Student: The target is a bacterial DUF1330 domain-containing protein: MVEKYVDPTRDAFRTFRSLTSESEIHMLNLIRLRHSALYPEGHERHGQVVSSEDAYRAYGEESRPILKLVGGSIVYSANFELVLIGPESEHWDIVFIAQYPSTDAFVSMVKNPDYQKAVVHRQAAVCTSRLIRLSPKKAGDLFG

The starting design is a 63-residue minibinder: MELKKGNFTKEDLEWVAEKLKEYFDAGDDKGAMSFIWYVYNLAGDNTALKSYLMKLLFDVRYQ

How does it sit?

Tutor: All structures and binding effects here are computed estimates, untested by experiment. Binder helix 2 meets the target's P40–H43 loop, with W37 also reaching target K117 and V120. Helix 3 lies against target F13 and V110–K117, ending near target D7 and R10.

Student: Binder Y38 grazes target G42, and Q63's backbone hydrogen-bonds to target R10. Tell me if Y38→E + Q63→T compromises binding.

Tutor: Yes, predicted binding is compromised. E38 rests against target G42, but binder positions 61 and 63 lose their backbone hydrogen bonds to target R10, which may explain the decline.

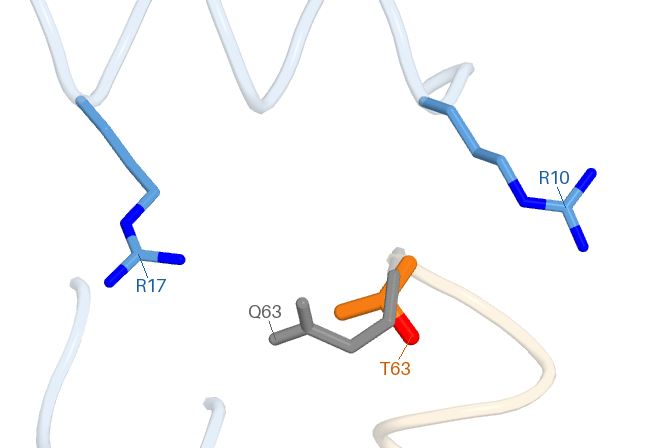
Q63→T near target R10 and R17, with the old side chain gray, the new orange and target residues blue. These views use one predicted model apiece and draw its polar contacts as dashes; the text counts only contacts that most of the models share.

Student: Binder M54 lies against target P113, Q116 and K117. Does M54→K + Q63→M hold the target more firmly?

Tutor: No, far less firmly, the model predicts. No reliable pose emerges, possibly because lysine puts charge into a site suited to nonpolar packing.

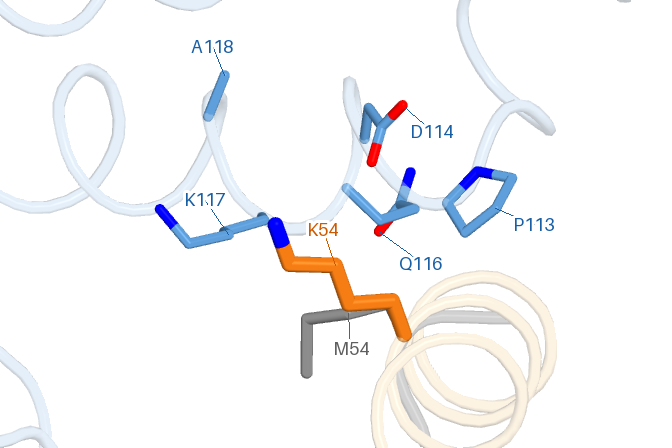
M54→K overlaid on the earlier pose, near target P113, Q116 and K117.

Student: Binder F58 nestles among target F13, V110, K111 and Q116. Does M54→I + F58→L strengthen or weaken the complex?

Tutor: It greatly weakens the modeled complex. I54 keeps only target P113, and L58 loses target F13 and V110. Both probably lack the reach of the originals.

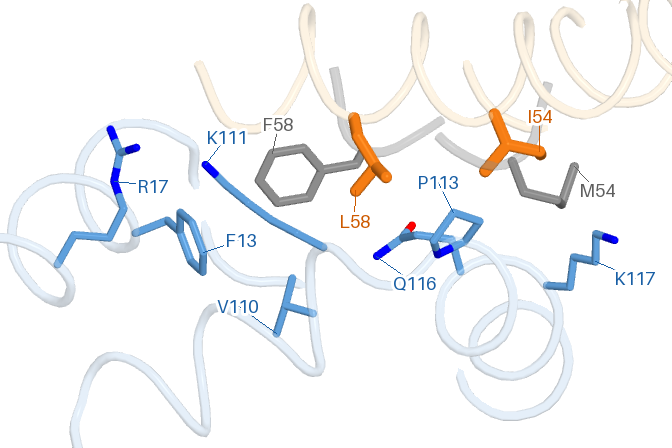
M54→I + F58→L near target F13, V110, P113 and Q116.

Student: Binder L57 brushes target Q116. Does L57→Y + F58→N show enhanced affinity?

Tutor: No, predicted affinity is sharply diminished, with no dependable pose. Small, polar asparagine probably cannot replace the ring, though Y57 may contribute.

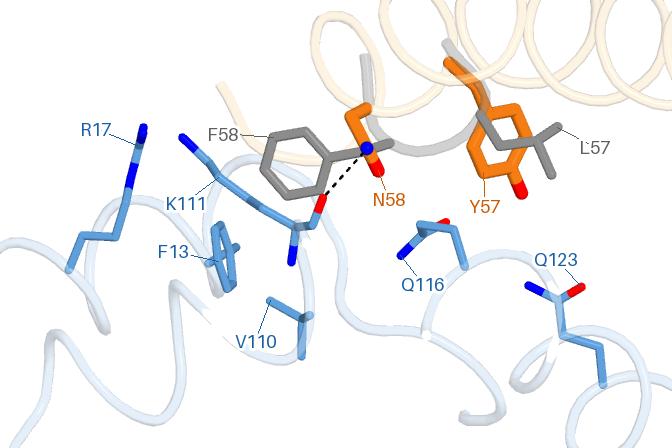
L57→Y + F58→N near target F13, V110 and Q116.

Student: Binder S51 skims target P113. Is S51→K + M54→I likely to gain or lose affinity?

Tutor: It is expected to lose affinity. K51 only grazes target P113 and D114, I54 misses target K117, and binder S34 lets go of target E41. Isoleucine's branching near the backbone may fit poorly.

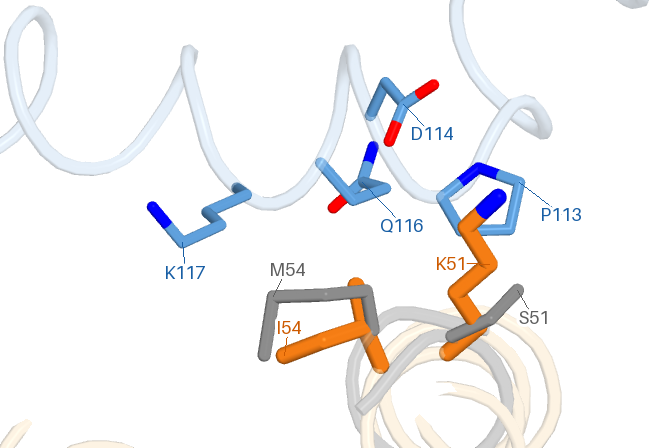
S51→K + M54→I near target P113, D114, Q116 and K117.

Student: Binder R61 forms a salt bridge with target D7 and a backbone hydrogen bond to target R10. How does F58→Q + R61→Q alter the interaction?

Tutor: The predicted interaction is greatly diminished, and the binder's placement is uncertain. Lost aromatic packing is a plausible cause, but this mutant doesn't isolate it.

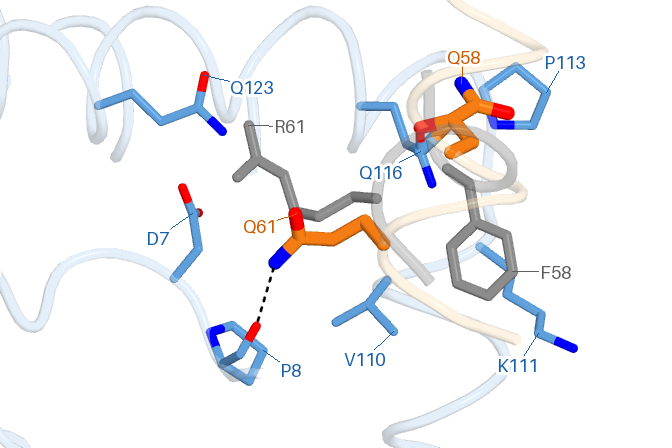
F58→Q + R61→Q near target D7, V110, K111 and Q116.

Student: Binder Y62 touches target P8, F13 and V110. Tell me if R61→Q + Y62→H compromises binding.

Tutor: Yes, predicted binding is severely compromised. Q61 hydrogen-bonds to target Q116 and Q123 instead, while H62 loses target V110. A smaller, more polar ring may cover this patch poorly.

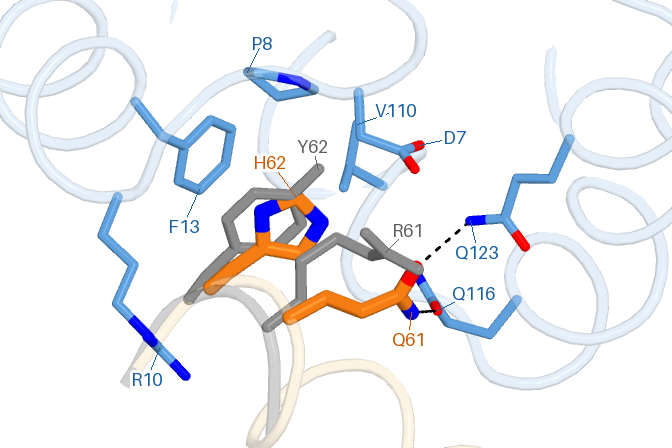
R61→Q + Y62→H near target P8, F13, Q116 and Q123.

Student: Binder K19, in helix 1, has no lasting target contact. I'm curious whether K19→E leaves the target bound more firmly.

Tutor: No, far less firmly in the prediction. E19 has no lasting contact either, so the contacts don't explain it.

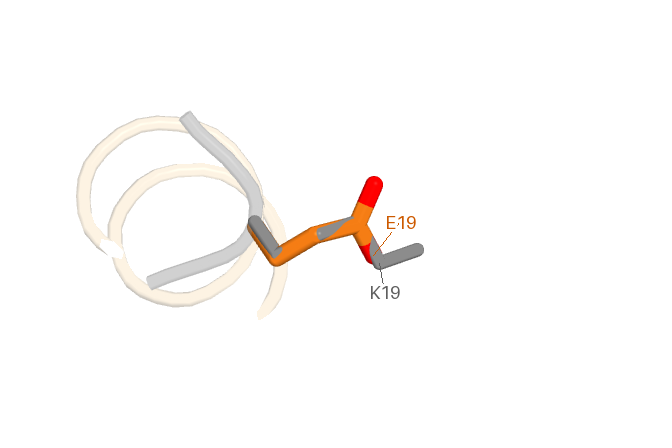
K19→E, with no target residue close enough to draw.

Student: Returning to the methionine against target P113, Q116 and K117, does M54→N strengthen or weaken the complex?

Tutor: It weakens the modeled complex drastically, leaving no trustworthy pose. This lone mutation suggests that position 54 needs nonpolar bulk.

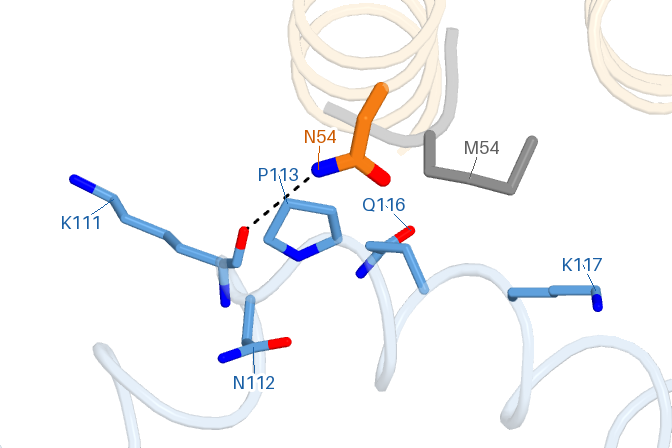
M54→N near target P113, Q116 and K117.

Student: Binder W37 spans target G42, H43, K117 and V120. Does W37→L + R61→H show enhanced affinity?

Tutor: No, computed affinity is much diminished. L37 gains target P40 but loses K117, and H61 trades target D7 and R10 for a hydrogen bond to Q123. Losing tryptophan's broad ring may matter, though either mutation could be responsible.

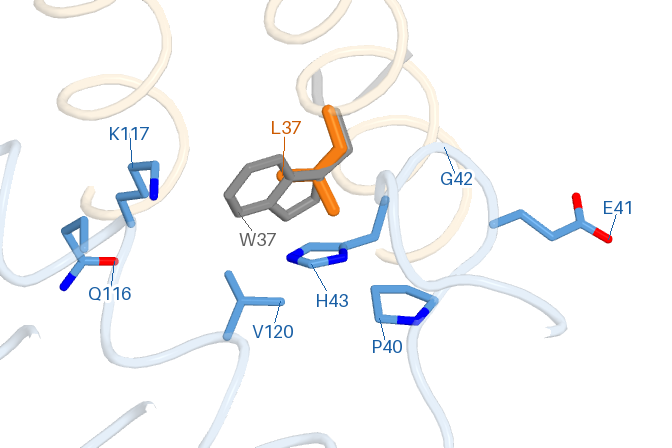
W37→L near target P40, G42, H43, K117 and V120.

Student: Binder F58 and Y62 both touch target F13 and V110. Assess whether F58→A + Y62→V is likely to gain or lose affinity.

Tutor: A large loss is predicted, with no convincing pose. Removing both rings probably uncovers that hydrophobic patch.

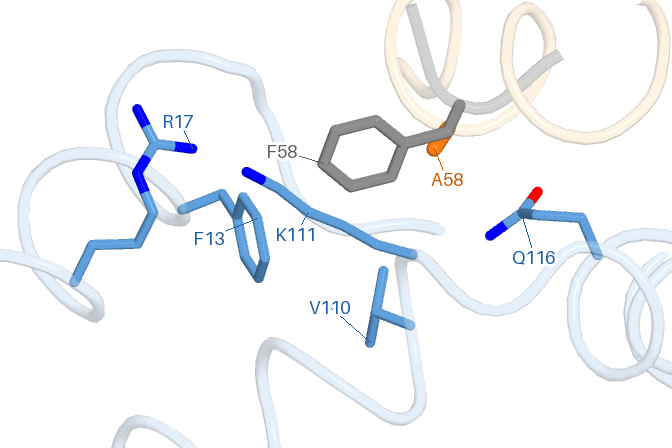
F58→A near target F13, V110, K111 and Q116.

Student: How does L57→V + Y62→I, replacing residues beside target Q116 and the F13 patch, alter the interaction?

Tutor: The modeled interaction is greatly diminished. V57 makes no stable contact, and I62 retains only target F13. Isoleucine seems too small to span target P8 and V110 as well.

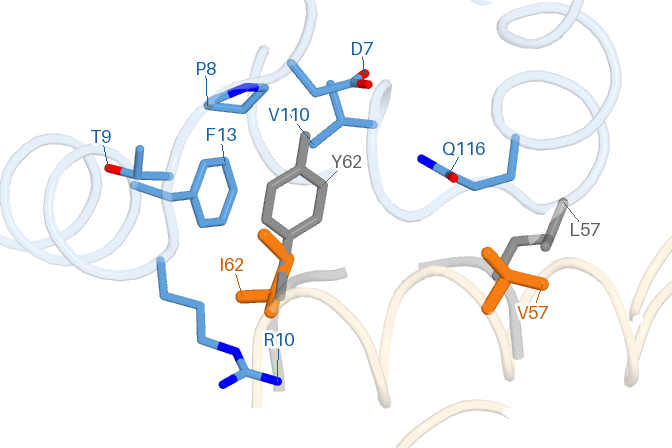
L57→V + Y62→I near target P8, F13, V110 and Q116.

Student: Binder S34 touches target E41 and hydrogen-bonds to its backbone, while S51 skims target P113. Tell me if S34→N + S51→T compromises binding.

Tutor: It doesn't; predicted binding strengthens, and this mutant replaces the starting design as the current lead. N34 only brushes the target loop, but T51 settles against target P113 and W37 gains target P40. Threonine's extra methyl may suit the proline ring, though neither mutation is isolated.

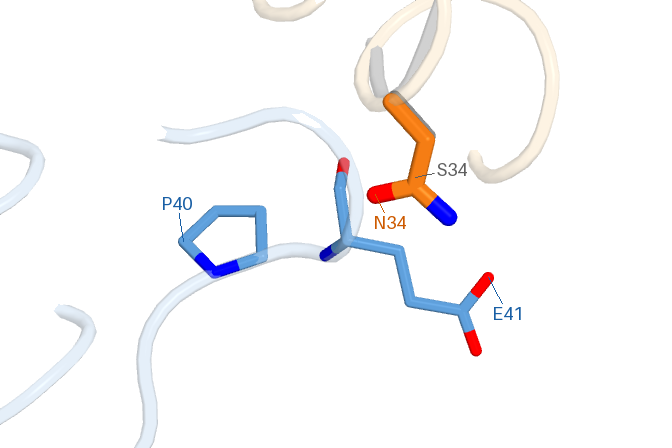
S34→N near target P40 and E41.

Student: Binder M54 still touches target P113, Q116 and K117. Does M54→L hold the target more firmly than the current lead does?

Tutor: Yes, more firmly by prediction, so it is carried forward. L54 keeps those partners, although binder W37 loses target K117. Leucine's shape may fit better than flexible methionine or differently branched isoleucine.

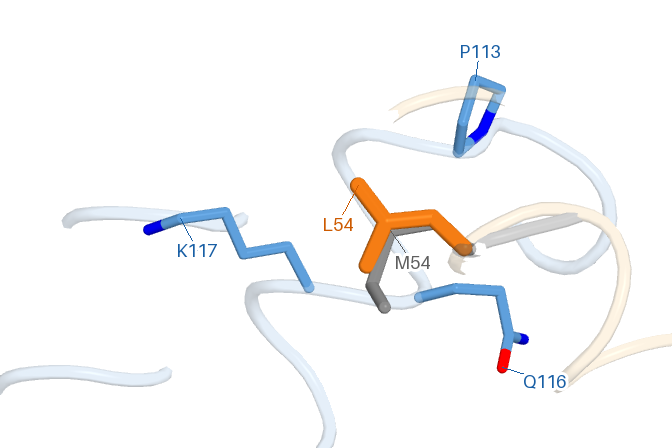
M54→L near target P113, Q116 and K117.

Student: Binder Y38 still grazes target G42, and R61 engages target D7 and R10. Does Y38→H + R61→Q strengthen or weaken the complex?

Tutor: Neither appreciably in the model, so the current lead stays. H38 grazes target G42, and Q61 hydrogen-bonds to target Q116 and Q123, perhaps offsetting the lost salt bridge. That suggests the earlier R61→Q mutants suffered mainly from their mutations at 58 and 62.

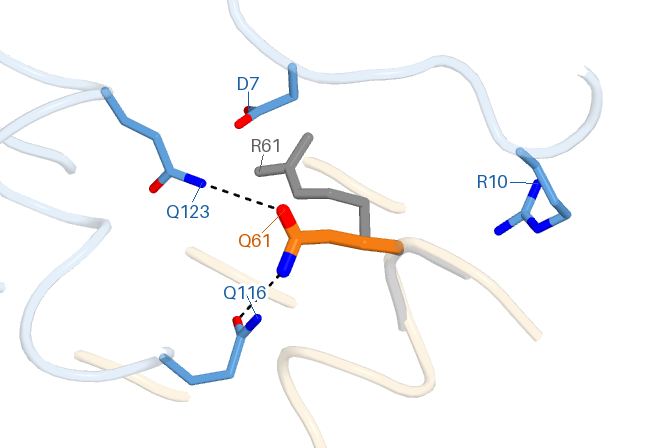
R61→Q near target D7, R10, Q116 and Q123.

Student: Binder M33 has no consistent contact, while F58 meets target F13, V110, K111 and Q116. Does M33→Q + F58→Y show enhanced affinity?

Tutor: Yes, predicted affinity is enhanced, making this the current lead. Y58 keeps the ring's partners, Q33 reaches target P40, and Y62 loses target V110 but hydrogen-bonds to target P8's backbone. Binder D25 takes over from D29 in a salt bridge to target R10, leaving D29 near the like-charged target D7. Added loop contact with preserved aromatic packing may explain the gain, but neither mutation can be credited alone.

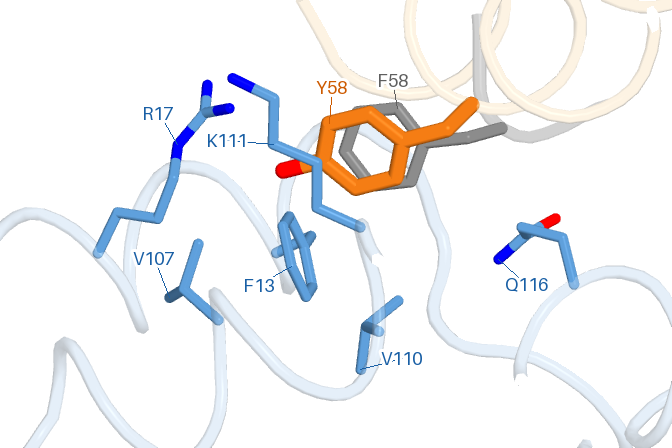
F58→Y near target F13, V110, K111 and Q116.

Student: Binder V60's backbone hydrogen-bonds to target R10. Is V60→M likely to gain or lose affinity?

Tutor: It is expected to lose affinity, so valine stays. M60 keeps that bond, but D25's salt bridge disappears and Q33 shifts from target P40 to Q123, suggesting an indirect cost.

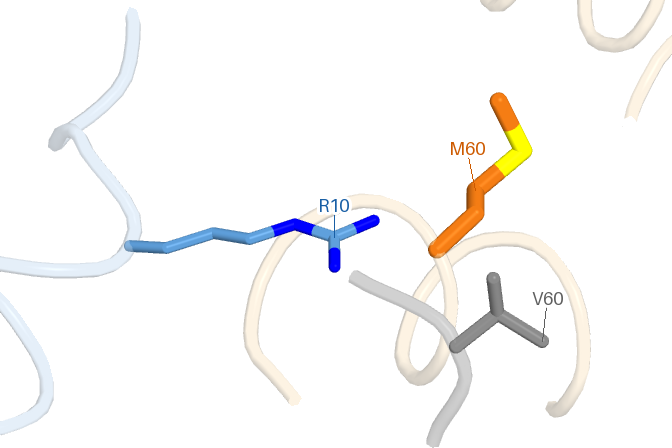
V60→M near target R10.

Student: Which design comes out best?

Tutor: The one carrying M33→Q + S34→N + S51→T + M54→L + F58→Y, predicted to bind far better than the start, with a confidently modeled interface: MELKKGNFTKEDLEWVAEKLKEYFDAGDDKGAQNFIWYVYNLAGDNTALKTYLLKLLYDVRYQ

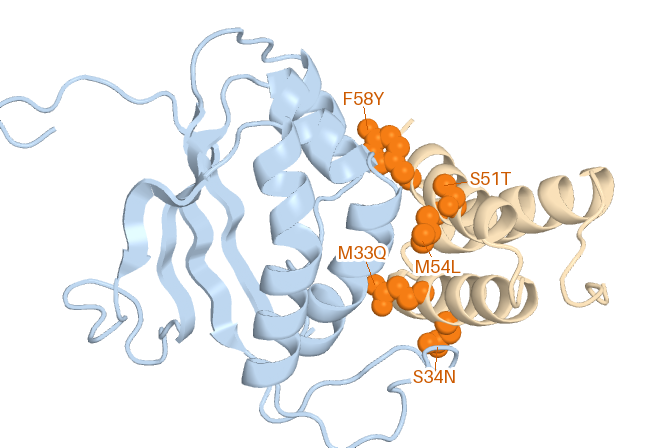
The final complex, with the target pale blue, the binder pale orange and side chains that differ from the start as orange spheres.

Student: What does this target want from a binder?

Tutor: The predictions favor large aromatic rings at binder positions 58 and 62 around target F13, and leucine at 54 against target P113, Q116 and K117. With less direct evidence, they favor threonine at 51, and W37, Q33 and N34 along the target's P40–H43 loop, where N34 hydrogen-bonds to target E41's backbone in the final model. Target R10 is best met by a binder aspartate and backbone hydrogen bonds, while position 61 appears to accept arginine or glutamine. The predictions argue against lysine, asparagine or isoleucine at 54, smaller side chains at 58 or 62, glutamate at 19 and methionine at 60.